# Mutational analysis of a minibinder designed against ribonuclease VapC9

The target was ribonuclease VapC9 from the unclassified ANME-2 cluster.

Target sequence: MKVIIDTNAFMIPVQFGVNIFSELERLGYKDHIAPSSVVRELKGLKMLSKGKDKLAANAGFTLSGECRQVITEGPADDAIVELAIEESCAVLTNDKELQERLANKNVAVVYLRGKTHLEIK

Starting binder sequence: SEEERRASDDRRERDNKRLIRRLLEVLIEEVEKERAKNGKPNPEVARLIRRIRRALENADNMSEEEMWELLDILAEFLEAIDEAKEEQ

This is the structural model for those sequences.
Amino acid sequence: MKVIIDTNAFMIPVQFGVNIFSELERLGYKDHIAPSSVVRELKGLKMLSKGKDKLAANAGFTLSGECRQVITEGPADDAIVELAIEESCAVLTNDKELQERLANKNVAVVYLRGKTHLEIK
Amino acid sequence: SEEERRASDDRRERDNKRLIRRLLEVLIEEVEKERAKNGKPNPEVARLIRRIRRALENADNMSEEEMWELLDILAEFLEAIDEAKEEQ
């Protein structure tokens, strides 16, 4: 199964101490997608953030390079919704507004629960 | 079965330790690059990095929890330094 990883989700390993990739595999998602719009956002965050968030963005940018990258245009949220529909894949995000957009399009949502593990909504 | 659950837990722990090791190595390298650009490194940062590198040489003997704690120590220390710089 395919899953798109949102920008903030790449920061979870450093921010919360959760291995999102082993959790995605546990849930059956073995094809991890990093849209180029997300990779670009991570690069911006590593330049602009400080402290733990800068470290999280830096690690997240490196981790995104190990995923399957797909060329996308425009804002990351729009690119995620369009790509999820086009490739029939789930999305890992804790952004509630994005989760609602995805649910309205019948796209499966994966999220971090309790700062400890991933679940499917 | 119990054996399958134990094997899955062991694999998950090994995968997590591998990720944490990767994260620590990436973050240490990035900190050292930034310090090299800005002149001599902060002695406290350099000491912490050496301590973490020595701990990683014995990572097979560390628990996953201990490795997550090393990552938290590094992140908290760097956050405190950044906060001190911005107040100046």
């Amino acid at each position: 199964m395919k899953v798109i990883i949102d920008t903030n989700a790449f920061m979870i390993p450093v921010q919360f101490g959760v291995n999102i990739f082993s959790e995605l595999e546990r849930l059956g998602y073995k094809d991890h997608i990093a849209p180029s719009s997300v990779v670009r956002e991570l690069k911006g965050l590593k330049m602009l953030s400080k402290g733990k968030d800068k470290l999280a963005a830096n690690a997240g940018f490196t981790l995104s390079g190990e995923c399957r990258q797909v060329i996308t245009e425009g804002p990351a949220d729009d690119a995620i919704v369009e790509l999820a529909i086009e490739e029939s894949c789930a999305v890992l995000t804790n952004d509630k507004e994005l989760q609602e957009r995805l649910a309205n399009k019948n796209v499966a949502v994966v999220y971090l629960r309790g700062k400890t593990h991933l679940e499917i909504k | 079965s119990e054996e399958e659950r134990r094997a899955s837990d062991d694999r998950r722990e090994r995968d997590n330790k591998r990720l944490i090791r990767r994260l620590l190595e990436v973050l240490i390298e990035e900190v050292e690059k930034e310090r090299a650009k800005n002149g001599k490194p902060n002695p406290e940062v350099a000491r912490l990095i050496r301590r973490i590198r020595r701990a990683l040489e014995n990572a097979d003997n560390m628990s996953e929890e201990e490795m997550w704690e090393l990552l938290d120590i590094l992140a908290e220390f760097l956050e405190a330094i950044d906060e001190a710089k911005e107040e100046q």

Every structure and binding outcome described here was predicted by computation rather than measured.

## 1. Positions 19 and 30

Applied to the starting binder, which served as the reference, L to A at position 19 and E to N at position 30 strongly disfavored predicted binding. In helix 1, binder L19 had rested against target N19, and binder E30 against target N58. Shortening both side chains may have removed that packing, but the variant could not be placed reliably and was discarded.

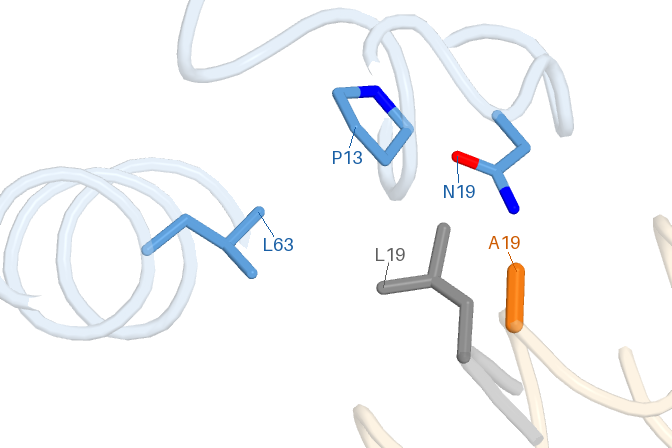
L to A at binder position 19, with the old side chain gray, the new one orange, and target P13, N19 and L63 blue. Dashes in these pictures mark polar contacts in a single prediction; a bond that most other predictions lack is treated as absent in the text.

## 2. Positions 22, 34 and 82

Per the model, R to D at position 22, E to Q at position 34 and D to N at position 82 probably impaired recognition severely. Binder R22 and E34 had formed salt bridges with target E66 and K54, respectively, while binder D82 hydrogen-bonded to the target G51 backbone. No dependable complex emerged, perhaps because one charge pair became repulsive and the other lost its attraction.

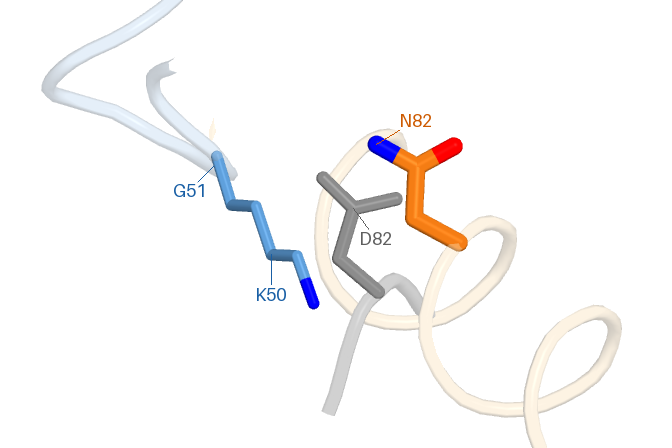
D to N at binder position 82, with target K50 and G51.

## 3. Position 16

The binder bearing N to H at position 16 was predicted to stick far less well than the reference. Binder N16 had hydrogen-bonded to target N19 and S22, and this mutation alone left the binding mode unresolved. The bulkier imidazole ring presumably fitted poorly where a compact amide had sat.

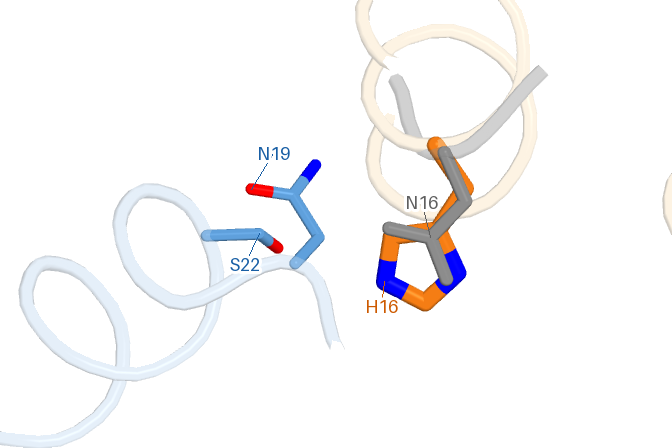
N to H at binder position 16, with target N19 and S22.

## 4. Position 68

For the variant with W to V at position 68, predicted affinity declined sharply. Binder W68, in helix 3, had covered target loop residues G17 and V18. Glycine leaves its backbone open to packing, and a short, branched valine probably could not reach that surface, although no reliable structure was available to show this.

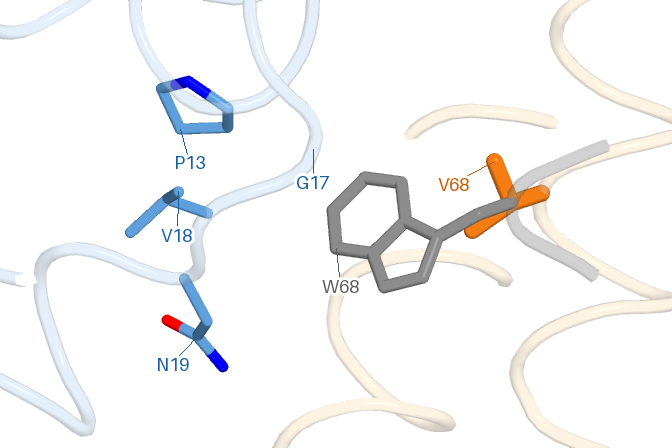
W to V at binder position 68, with target P13, G17, V18 and N19.

## 5. Positions 16, 19 and 86

Applied to the reference, N to D at position 16, L to R at position 19 and E to D at position 86 strongly disfavored modelled binding. Binder N16 and L19 had both engaged target N19, while binder E86 formed a salt bridge with target K50. The variant's placement was uncertain. Two new charges beside a neutral loop residue, or an acid too short to reach the lysine, could have been responsible.

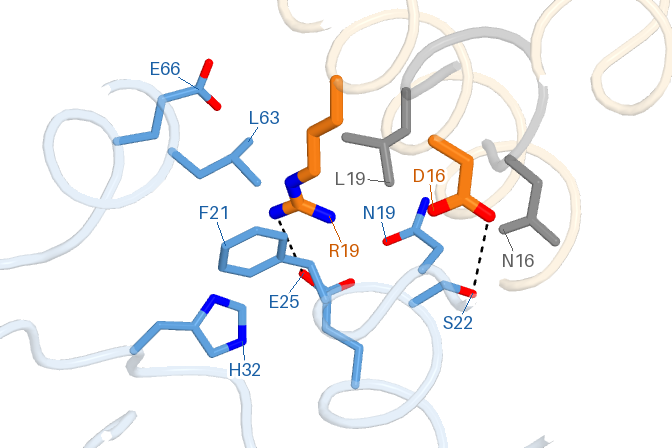
N to D at binder position 16 and L to R at position 19, with target residues including N19, S22 and L63.

## 6. Positions 16, 23 and 75

Per the model, N to H at position 16, L to K at position 23 and A to E at position 75 probably weakened recognition greatly. Binder L23 had occupied a nonpolar patch of target P13, V14 and L63, and binder A75 had touched target K52. No credible pose remained. Burying lysine in that patch would be costly, but the histidine alone had sufficed for a large loss in round 3.

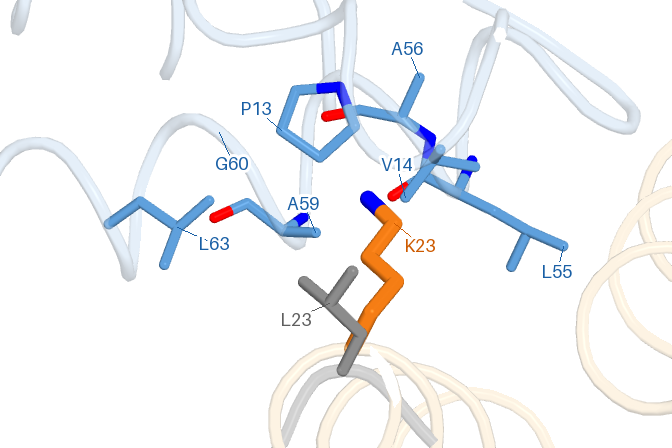
L to K at binder position 23, overlaid on the earlier pose, with target residues including P13, V14 and L63.

## 7. Positions 13, 68 and 79

The binder bearing E to D at position 13, W to K at position 68 and E to A at position 79 was predicted to bind much more weakly than the reference. Binder E13 had made no consistent contact, and E79 had lain against target G51. Replacing tryptophan with a charged group over target G17 and V18 was a plausible cause, but the new contacts could not be established.

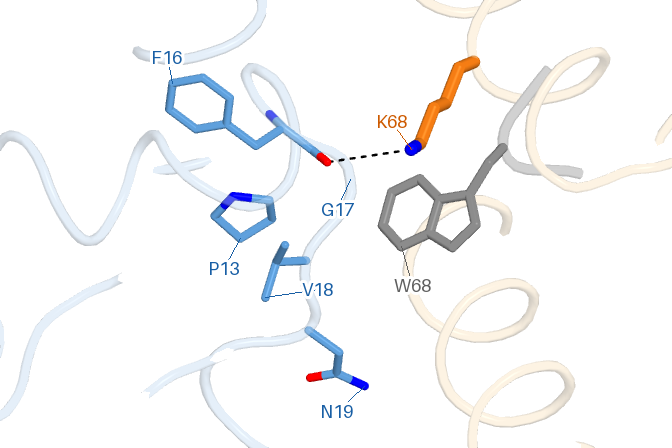
W to K at binder position 68, with target residues including F16, G17 and V18.

## 8. Positions 27 and 68

For the variant with L to F at position 27 and W to F at position 68, computed affinity declined, so the starting design remained the reference. Binder F27 kept the contact with target L55 and added V14. Binder F68 retained target G17 but lost V18, and binder N16 lost its hydrogen bond to target S22. The losses around the loop apparently outweighed the added packing.

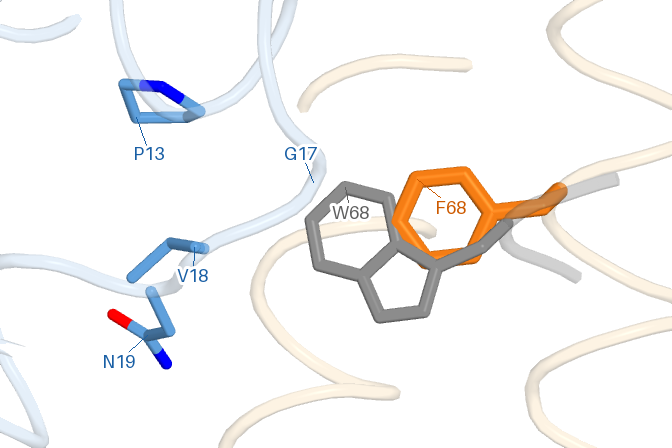
W to F at binder position 68, with target P13, G17, V18 and N19.

## 9. Position 79

Applied to the reference, E to A at position 79 favored predicted binding and was carried forward. The glutamate had touched target G51, whereas alanine touched both G51 and K52. Binder E76 gained a salt bridge with target K52, and binder V26 reached target A59. The smaller side chain may have let helix 3 settle more snugly against the target.

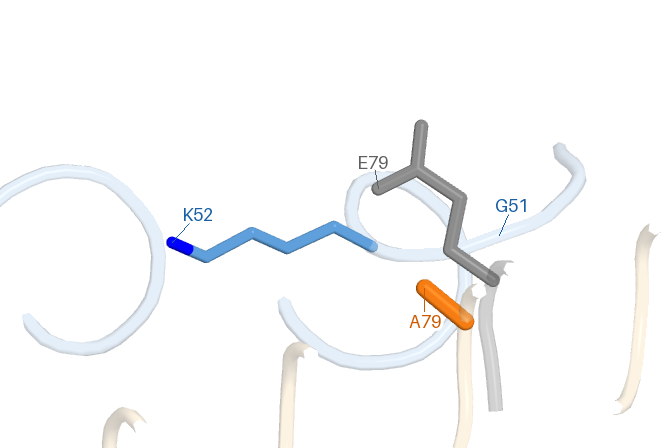
E to A at binder position 79, with target G51 and K52.

## 10. Positions 19, 23 and 75

Per the model, L to I at position 19, L to F at position 23 and A to V at position 75 probably impaired recognition severely. Binder L19 had contacted target N19, binder L23 the nonpolar patch, and binder A75 had grazed target K52 and L55. The replacements were all hydrophobic, yet no clear binding mode survived, suggesting a mismatch in bulk or branching.

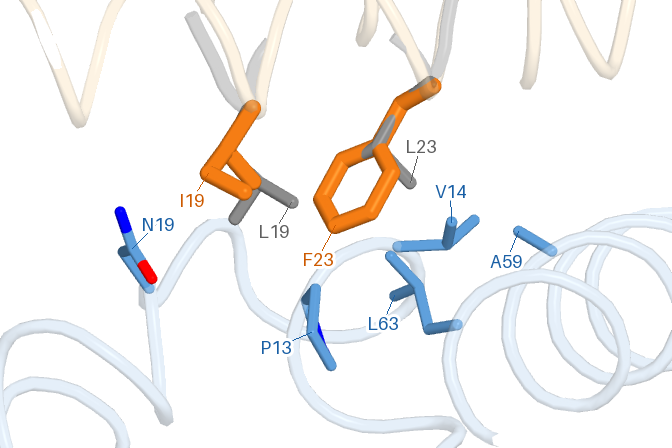
L to I at binder position 19 and L to F at position 23, with target P13, V14, N19, A59 and L63.

## 11. Positions 15, 79 and 82

The binder bearing D to R at position 15, A to H at position 79 and D to L at position 82 was expected to stick far less well than the reference. Its pose was undetermined. Binder D15 had only brushed target N19. Histidine restored bulk beside target G51 and K52, and leucine could not reproduce the hydrogen bond from binder D82 to the target G51 backbone, so either may have contributed.

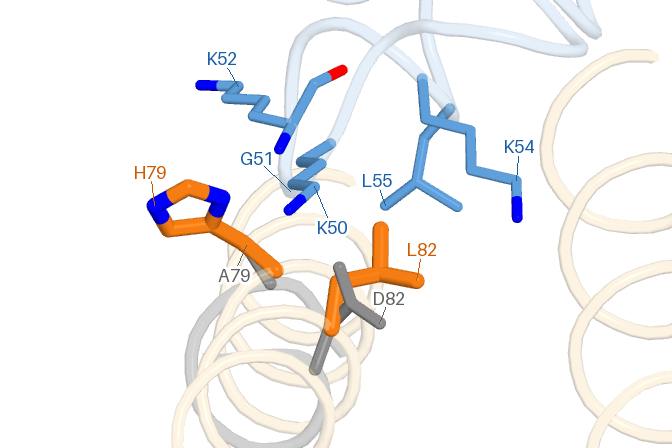
A to H at binder position 79 and D to L at position 82, overlaid on the earlier pose, with target residues including K50, G51 and K52.

## 12. Positions 16, 27 and 68

For the variant with N to S at position 16, L to V at position 27 and W to I at position 68, predicted affinity fell steeply. The original residues had respectively engaged target N19 and S22, target L55, and target G17 and V18. All three replacements were smaller, so reduced reach may explain why no convincing complex was found.

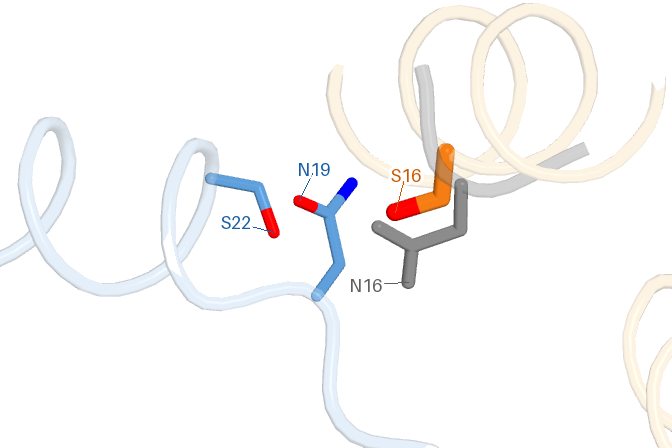
N to S at binder position 16, overlaid on the earlier pose, with target N19 and S22.

## 13. Positions 26 and 27

Applied to the reference, V to M at position 26 and L to F at position 27 favored modelled binding, and both were retained. Binder M26 preserved contacts with target A59 and T62, while binder F27 spanned target L55 and, newly, V14. Larger nonpolar side chains seemingly suited this helical surface, even though binder L23 lost target P13 and L63, and binder E30 lost its packing against target N58. The result suggested that F68 had been the liability in round 8.

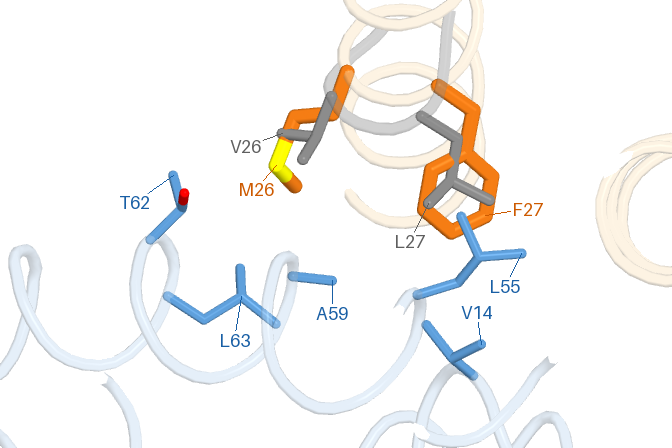
V to M at binder position 26 and L to F at position 27, with target V14, L55, A59, T62 and L63.

## 14. Positions 20, 68 and 75

Per the model, I to L at position 20, W to M at position 68 and A to G at position 75 probably enhanced recognition, and all three entered the reference. The binder shifted on the target. Its L20 gained a contact with target G17, and its M68 lay against target F16 and G17, where tryptophan had covered G17, V18 and N19. Binder G75, like alanine, made only glancing contacts.

Binder R12 gained a salt bridge with target E23, and binder D15 engaged target N19, while binder N16 gave up its earlier hydrogen bonds to target N19 and S22. A long, flexible methionine may have accommodated this rearrangement, but no mutation was tested alone.

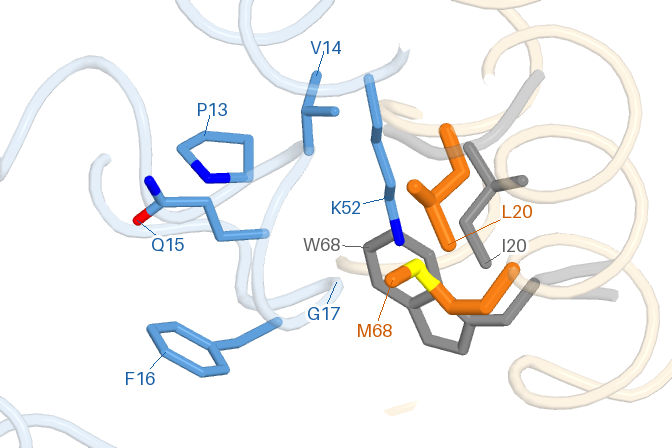
I to L at binder position 20 and W to M at position 68, with the old binder overlaid on the new pose and target residues including F16 and G17.

## 15. Positions 6, 15 and 45

The binder bearing R to E at position 6, D to H at position 15 and V to L at position 45 was predicted to bind far more weakly than the reference. Only D15 had contacted the target consistently, packing against its N19 and S22 and making a backbone hydrogen bond to N19. The histidine was therefore the likeliest cause, although the variant could not be positioned with confidence.

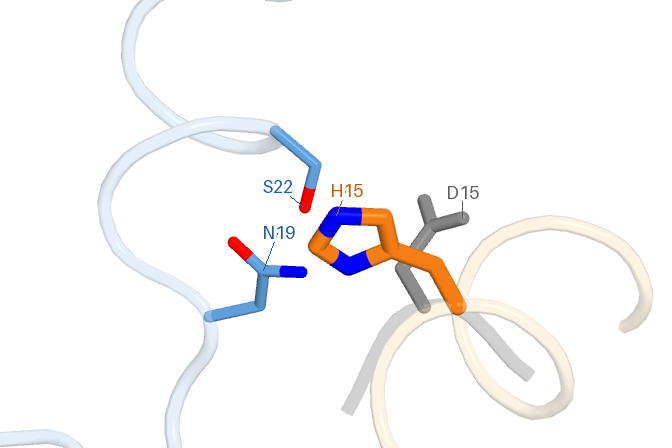
D to H at binder position 15, overlaid on the earlier pose, with target N19 and S22.

## 16. Positions 20 and 86

For the variant with L to N at position 20 and E to N at position 86, computed affinity declined sharply. Binder N20 merely skimmed target P13 and G17, where leucine had packed against G17, and binder N86 lost the salt bridge with target K50. Neighboring packing rearranged, and binder D82 paired with target K54, but this apparently did not compensate for removing a nonpolar contact and a complementary charge.

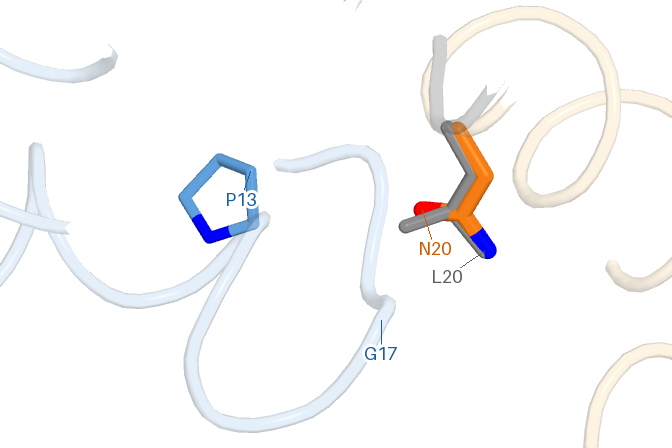
L to N at binder position 20, with target P13 and G17.

## 17. Positions 15, 16 and 18

Applied to the reference, D to L at position 15, N to S at position 16 and R to E at position 18 strongly disfavored predicted binding. Binder D15 and N16 had both hydrogen-bonded with target N19, and N16 had also lain against target G17 and V18. Binder R18 had no persistent partner. Disturbing the polar pair plausibly loosened the hold on this loop, though the resulting geometry was uncertain.

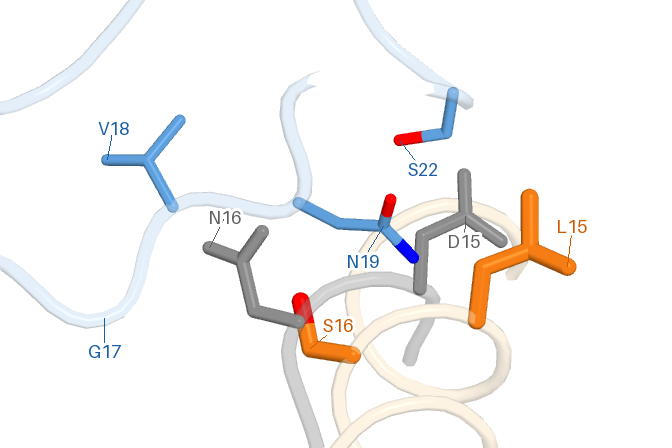
D to L at binder position 15 and N to S at position 16, with target G17, V18, N19 and S22.

## 18. Positions 44, 45 and 64

Per the model, E to R at position 44, V to L at position 45 and E to L at position 64 probably enhanced recognition, and the variant became the reference. Binder positions 44 and 45, in helix 2, had no consistent target contacts before or after. Binder L64 only grazed target G17, as glutamate had. The contacts did not explain the gain.

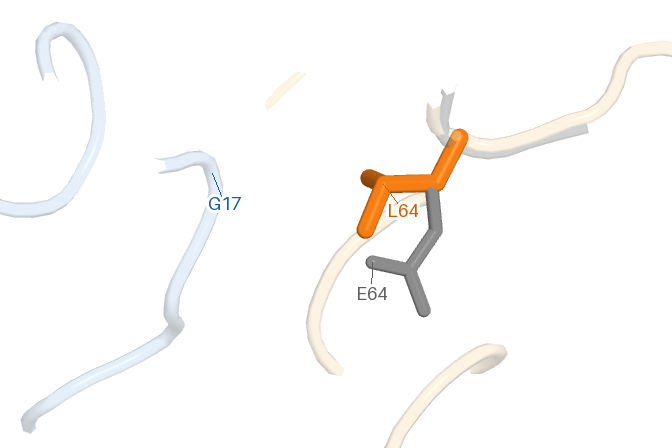
E to L at binder position 64, with target G17.

## 19. Positions 58, 71 and 74

The binder bearing N to V at position 58, L to I at position 71 and L to V at position 74 was predicted to stick less well than the reference and was discarded. Binder position 58 stayed outside the interface, and position 74 kept its contact with target L55. Position 71 exchanged target V14 for K52 and L55, while binder F27 lost target V14, N58 and A59. Branching close to the helix 3 backbone may have disturbed this shared packing.

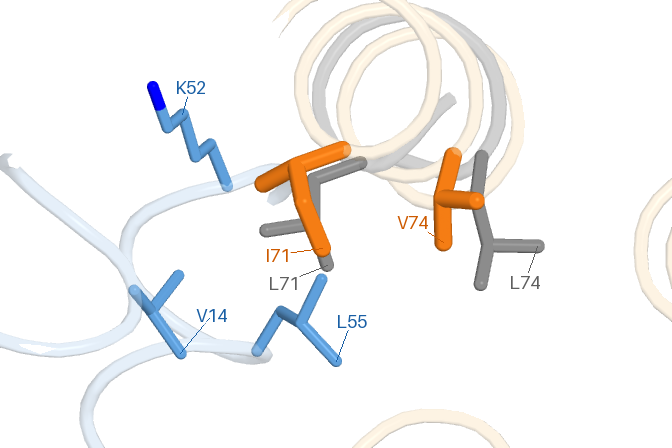
L to I at binder position 71 and L to V at position 74, with target V14, K52 and L55.

## Final design and predicted preferences

The best design came from round 18 and also carried the mutations of rounds 9, 13 and 14. It was predicted to bind far better than the starting design, with a confidently modelled interface.

Final binder sequence: SEEERRASDDRRERDNKRLLRRLLEMFIEEVEKERAKNGKPNPRLARLIRRIRRALENADNMSLEEMMELLDILGEFLAAIDEAKEEQ

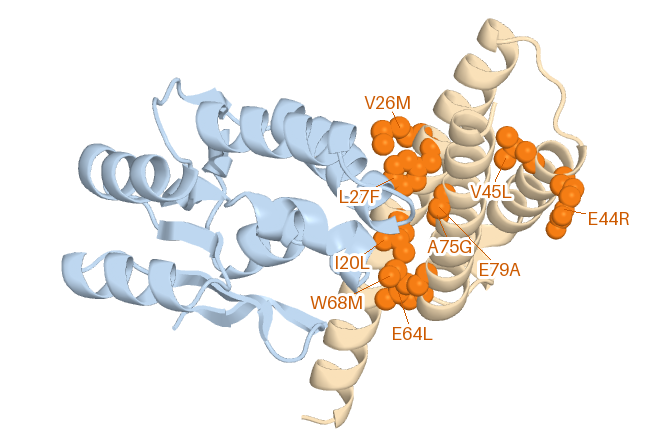
The final complex, with the target pale blue, the binder pale orange, and side chains differing from the start as orange spheres.

The predictions favored a nonpolar center, with binder L23, M26, F27, L71 and L74 covering target V14, L55, A59 and T62. Along target F16 to N19, they favored compact polar residues at binder positions 15 and 16, leucines at 19 and 20, and a side chain with reach at 68, ultimately methionine. Alanine was preferred to glutamate at binder position 79, beside target G51. Around these patches, binder R12, R22, D72 and E86 complemented the charges of target E23, E66, K52 and K50, respectively.

The clearest substitutions to avoid were histidine at binder position 16 and valine at 68, each tested alone. Less directly, the predictions for combined mutations argued against placing charged or polar groups at the nonpolar contacts, replacing interface leucines with valine or isoleucine, and removing or reversing the peripheral charges.